Researcher: The target is a MIP18 family-like domain-containing protein: MLEVLGNVYDPEIPIDIVNLGLIYGIDIKGGNVRITMTMTAPGCPASTQIAGESKILVEEIPGVENVEIEIVWDPPWDPSKMSDDAQQSMGIF

The starting nanobody, numbered sequentially along its chain, is: QVQLQESGGGLEQPGGSLRLSCATSGVASIDNVNGWYRQAPGKQRELVATFLSEDKIRYADFVEGRFTISRDNAKNTVYLQMNGLRPEDTAVYYCHAFVVDSRTGRLYDYWGQGTQVTVSS

How does it sit?

Modeller: All structures and binding outcomes here are computed, not measured. CDR1 and CDR2 lie along the target's helix around Thr48 to Glu60. CDR3 also covers that helix and makes backbone hydrogen bonds to a target strand at Ile69 and Ile71.

Researcher: That is our template, and each mutation is in the binder. In CDR3, Ser102 has no steady contact and Arg106 sits near the target's like-charged Arg34. Ser102Arg+Arg106Leu: keep, cut, or indifferent?

Modeller: Indifferent; predicted binding is flat. Leu106 rests against the target's Glu70, while Arg102 only grazes its Gly43. Removing the charge pairing brings no evident gain.

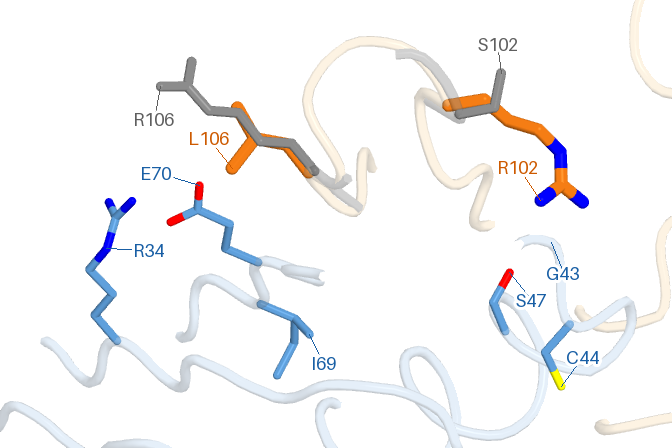
Arg106Leu and Ser102Arg near target Arg34, Gly43 and Glu70, with old side chains gray, new ones orange and target residues blue. The close-ups each come from a single predicted structure, whose polar contacts are dashed; the description keeps to bonds found in a majority of the models.

Researcher: CDR3's Phe98 covers target Gly52, Lys55 and Ile56, and Leu107 contacts target Ala51, Lys55 and Ile69. Is Phe98Trp+Arg106Asp+Leu107Gln worth synthesizing for tighter binding?

Modeller: No, it is predicted to bind worse, with no reliable pose. Extra bulk at 98 or polarity at 107 may disrupt hydrophobic packing.

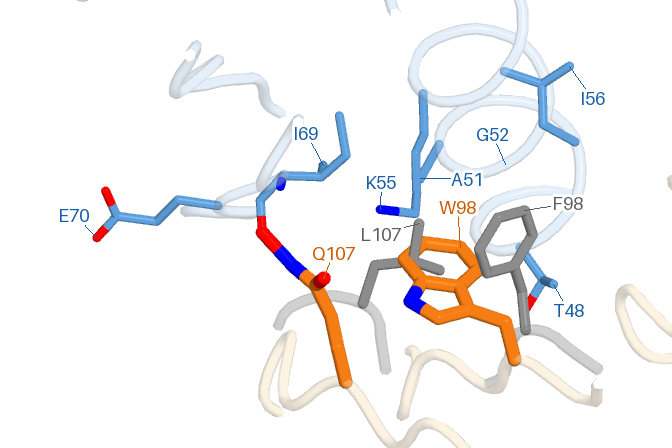
Phe98Trp and Leu107Gln near target Gly52, Lys55 and Ile69.

Researcher: In CDR2, Thr50 brushes target Ile56 and Leu52 lies against target Glu53. Is Thr50Asn+Leu52Tyr+Phe98Tyr tighter or looser than the template?

Modeller: Much looser, by prediction, and its placement is uncertain. The tyrosines may crowd the helix, though no mutation is isolated.

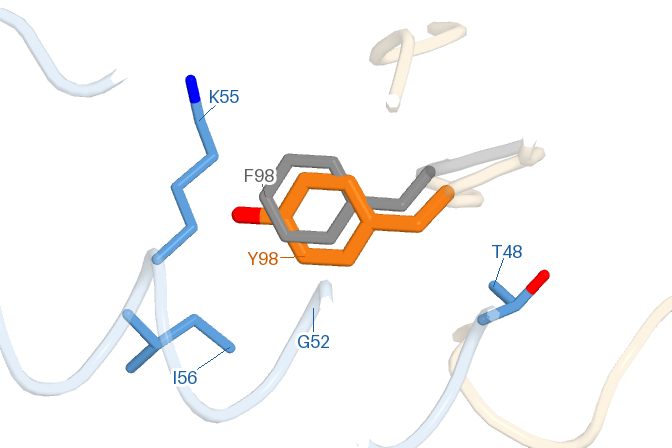
Phe98Tyr near target Gly52, Lys55 and Ile56.

Researcher: CDR2's Ser53 touches target Gln49, and CDR3's Asp109 forms a salt bridge with target Lys55. Does Ser53Asp+Asp109Asn lose affinity?

Modeller: Yes, the predicted loss is large, leaving no dependable pose. Asn109 cannot form that bridge, and Asp53 might repel the target's Glu53.

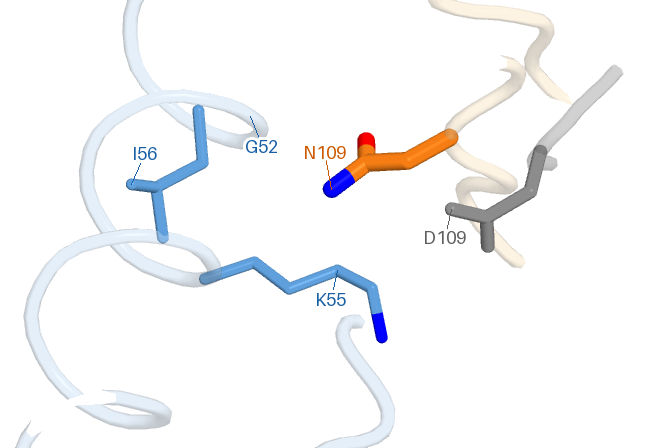
Asp109Asn near target Lys55.

Researcher: CDR1's Asp31 has no steady target contact. What's your call on Asp31Leu?

Modeller: Indifferent; computed binding stays level. Leucine finds no steady partner either.

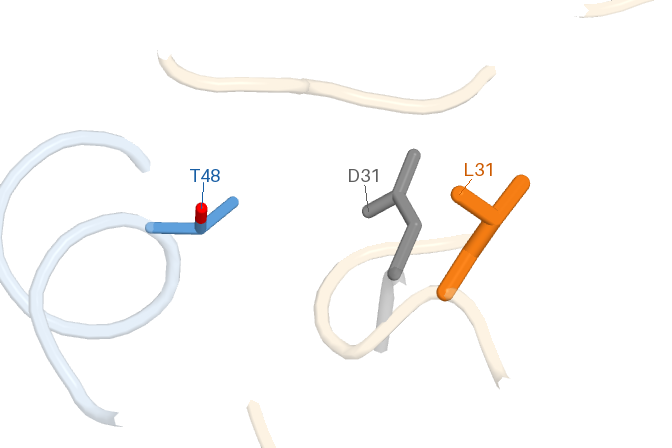
Asp31Leu near target Thr48.

Researcher: Is Asp31Phe+Thr50His+Asp109Glu worth making? It alters that free position, the light touch on target Ile56 and the bridge to target Lys55.

Modeller: Probably not; predicted binding looks unchanged. Phe31 stays unengaged, His50 contacts Ile56, and Glu109 keeps the bridge, suggesting either acid can serve.

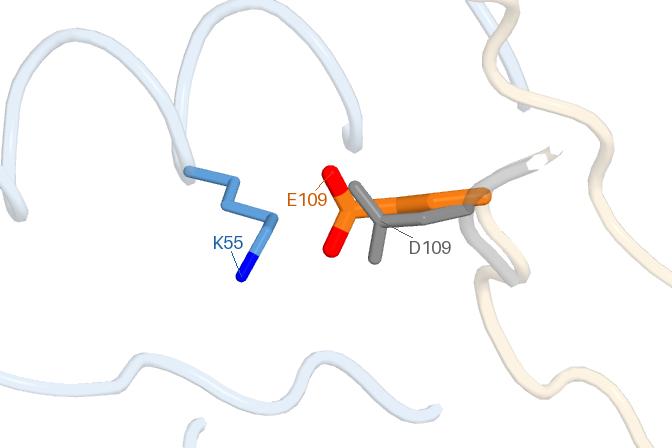
Asp109Glu beside target Lys55.

Researcher: CDR3's Val100 nestles against target Thr48 and Ile71. Is Val100His tighter or looser?

Modeller: Looser, in the prediction. Histidine keeps Ile71 but loses Thr48. A polar ring probably fits here less well than a branched aliphatic side chain.

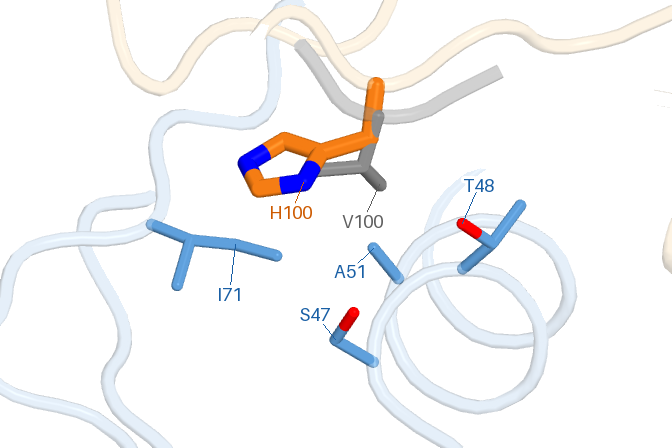
Val100His near target Thr48 and Ile71.

Researcher: CDR1's Val33 contacts target Thr48, Leu52 contacts target Glu53, and CDR3's Gly105 hydrogen-bonds to target Ile71's backbone. Does Val33Asn+Leu52Tyr+Gly105Pro lose affinity?

Modeller: Yes, heavily, says the prediction, with no trustworthy pose. Proline lacks a backbone NH and could disturb the strand pairing, but Leu52Tyr is also suspect, having appeared in another large loss.

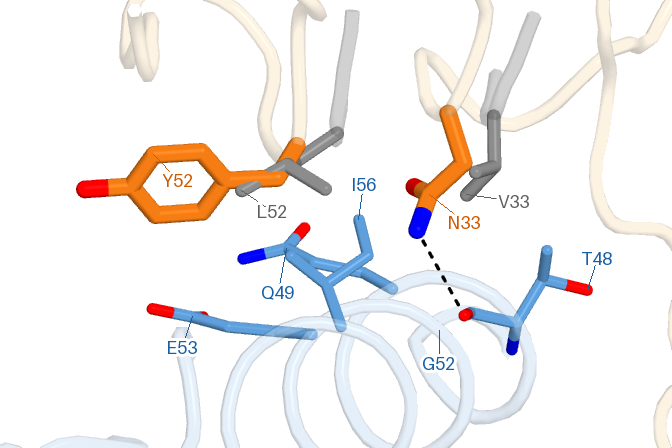
Val33Asn and Leu52Tyr near target Thr48 and Glu53.

Researcher: Ser53 touches target Gln49. Keep or cut Ser53Val?

Modeller: Keep; predicted binding improves, making this the template. Val53 contacts the target's Pro11, Gln49, Ile50 and Glu53, with a backbone hydrogen bond to Glu53. The binder's Glu54 also reaches Pro11. Valine probably fills a partly hydrophobic nook between loop and helix.

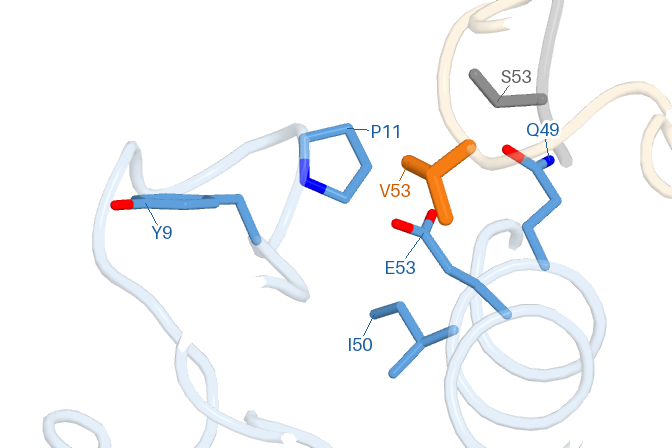
Ser53Val near target Pro11, Gln49, Ile50 and Glu53, with the old binder laid onto the new pose.

Researcher: Phe98 covers target Gly52, Lys55 and Ile56, while Arg106 now skims target Ile69 and Glu70. Is Phe98Ile+Arg106Lys worth synthesizing?

Modeller: No, it is expected to bind worse. Ile98 keeps the same partners, Lys106 grazes Ile69, and the binder's Val33 trades target Gln49 for Ile56. These contacts don't clearly explain the loss.

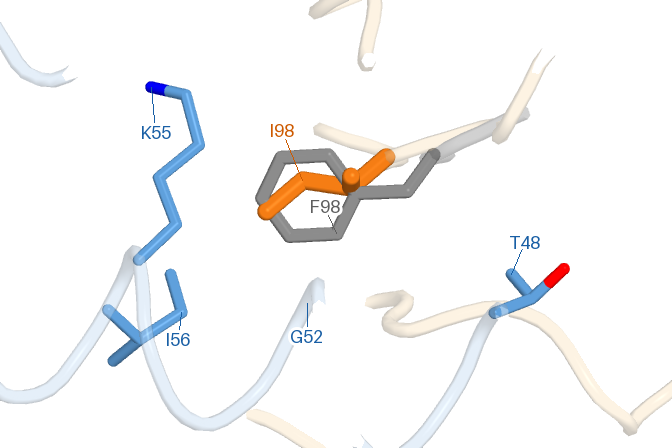
Phe98Ile near target Gly52, Lys55 and Ile56.

Researcher: Val53 occupies its nook, CDR2's Arg58 contacts target Leu57 and bridges to target Glu60, and Asp109 pairs with target Lys55. Is Val53Ser+Arg58Tyr+Asp109Glu tighter or looser?

Modeller: Far looser, as modelled, without a reliable pose. Glu109 was tolerated earlier, so undoing the valine and removing the Glu60 bridge are likelier causes.

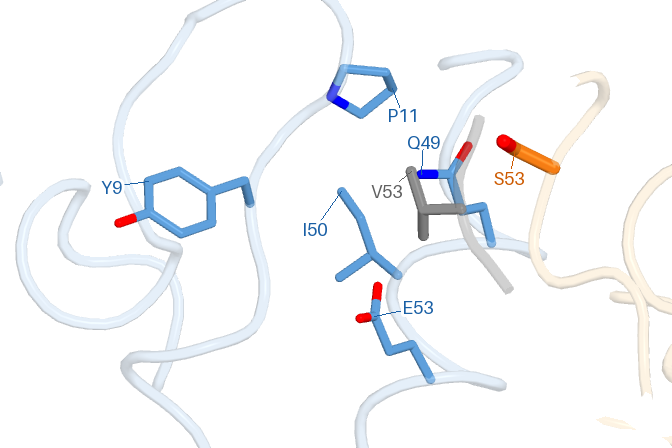
Val53Ser near target Pro11, Gln49 and Ile50.

Researcher: CDR2's Glu54 leans on target Pro11, and Asp109 bridges to target Lys55. Does Glu54Asp+Asp109Asn lose affinity?

Modeller: Yes, predicted affinity falls sharply and the pose becomes uncertain. Both designs with Asn109 fare badly, suggesting the charge matters, though neither isolates it.

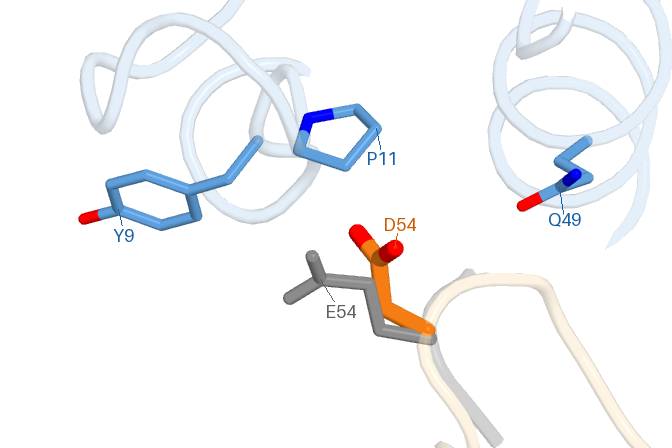
Glu54Asp near target Pro11, with the variant laid onto the template's pose.

Researcher: Val33 now touches target Gln49, Leu52 touches target Glu53, and Phe98 covers the helix. Your call on Val33Asn+Leu52Asn+Phe98Asp?

Modeller: Cut; computed binding worsens greatly. Asn33 hydrogen-bonds to target Thr48's backbone, but Asn52 and Asp98 make only glancing contacts, and the binder's Val53 loses target Pro11 and Ile50. Polar replacements probably sacrifice hydrophobic packing.

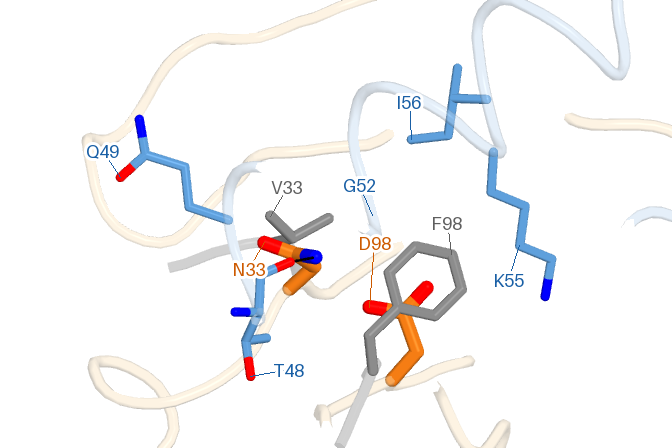
Phe98Asp and Val33Asn near target Thr48, Gly52 and Lys55.

Researcher: CDR1's Asn32 grazes target Gln49. Is Asn32Gln worth making?

Modeller: Probably not; predicted binding is about the same. Glutamine merely brushes target Thr48 instead.

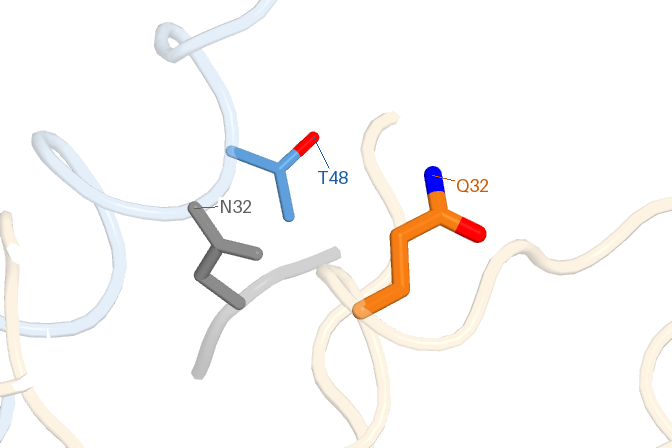
Asn32Gln near target Thr48, with the old binder laid onto the new pose.

Researcher: Thr50 brushes target Ile56, and CDR2's Lys56 bridges to target Glu53. Is Thr50Val+Lys56Arg tighter or looser?

Modeller: Tighter, by prediction, so it becomes the template. Val50 packs against Ile56 and Arg56 keeps the bridge, although binder Val33 loses target Gln49 and binder Arg58 loses target Leu57. Swapping a hydroxyl for a methyl plausibly suits isoleucine, but either mutation could be responsible.

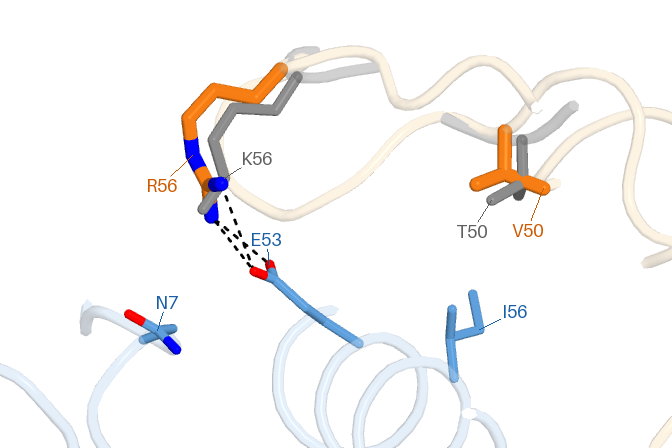
Lys56Arg and Thr50Val near target Glu53 and Ile56.

Researcher: Asn32 now grazes target Thr48, Phe98 covers target Gly52, Lys55 and Ile56, and Val100 contacts target Thr48 and Ile71. Does Asn32Gln+Phe98Leu+Val100Ile lose affinity?

Modeller: No, it gains predicted affinity and becomes the template. Leu98 keeps phenylalanine's partners, and Ile100 contacts target Ser47 and Thr48. Binder Gln32 and Ile30 make backbone hydrogen bonds to target Gln49, while binder Val33 contacts Thr48 and Gln49. Asn32Gln alone was neutral earlier, so the CDR3 changes may help CDR1 settle against the helix.

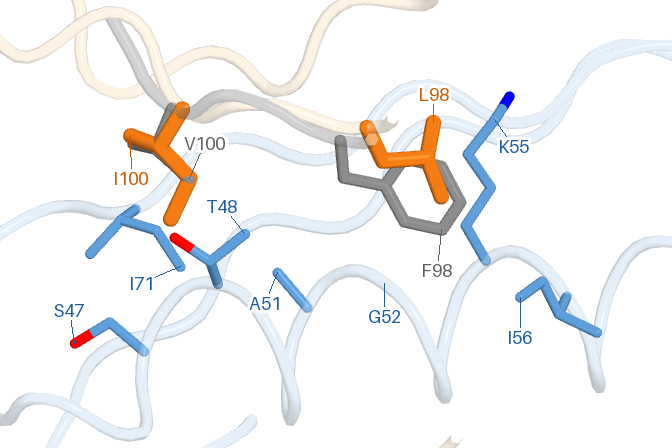
Phe98Leu and Val100Ile near target Ser47, Thr48, Gly52 and Ile56.

Researcher: Which design is best overall?

Modeller: This one, carrying Asn32Gln+Thr50Val+Ser53Val+Lys56Arg+Phe98Leu+Val100Ile. It has a confidently modelled interface and far better predicted binding than the start: QVQLQESGGGLEQPGGSLRLSCATSGVASIDQVNGWYRQAPGKQRELVAVFLVEDRIRYADFVEGRFTISRDNAKNTVYLQMNGLRPEDTAVYYCHALVIDSRTGRLYDYWGQGTQVTVSS

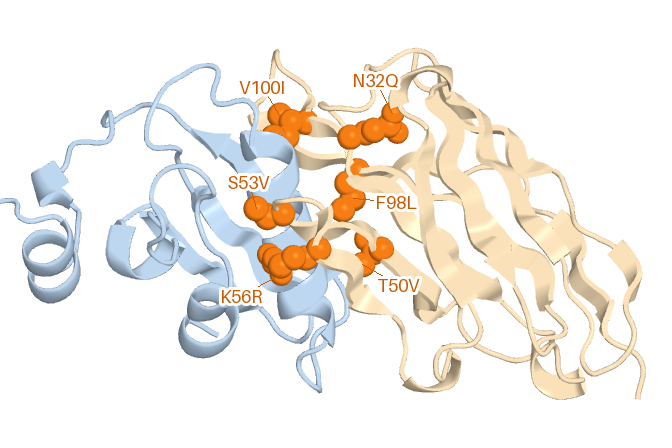
The final complex, with the target pale blue, the binder pale orange and side chains that differ from the start as orange spheres.

Researcher: What does this target want from a binder?

Modeller: The predictions favor aliphatic side chains along its helix: binder Val33, Val50, Leu52, Val53, Leu98, Ile100 and Leu107. Val53, beside target Pro11 and Ile50, is the only gain isolated by a single mutation. They also favor complementary charges, with binder Arg56 facing target Glu53, Arg58 facing Glu60, and an acid at 109 facing Lys55. The best design keeps backbone bonds from binder Gly105 and Leu107 to the target strand, and adds them from CDR1 to target Gln49. Binder position 31 appears to contribute little.

The predictions disfavor histidine at binder position 100. With less certainty, since these mutations came in groups, they argue against polar or bulkier residues at 52 and 98, polar ones at 33 and 107, proline at 105, and removing the charges at 58 or 109.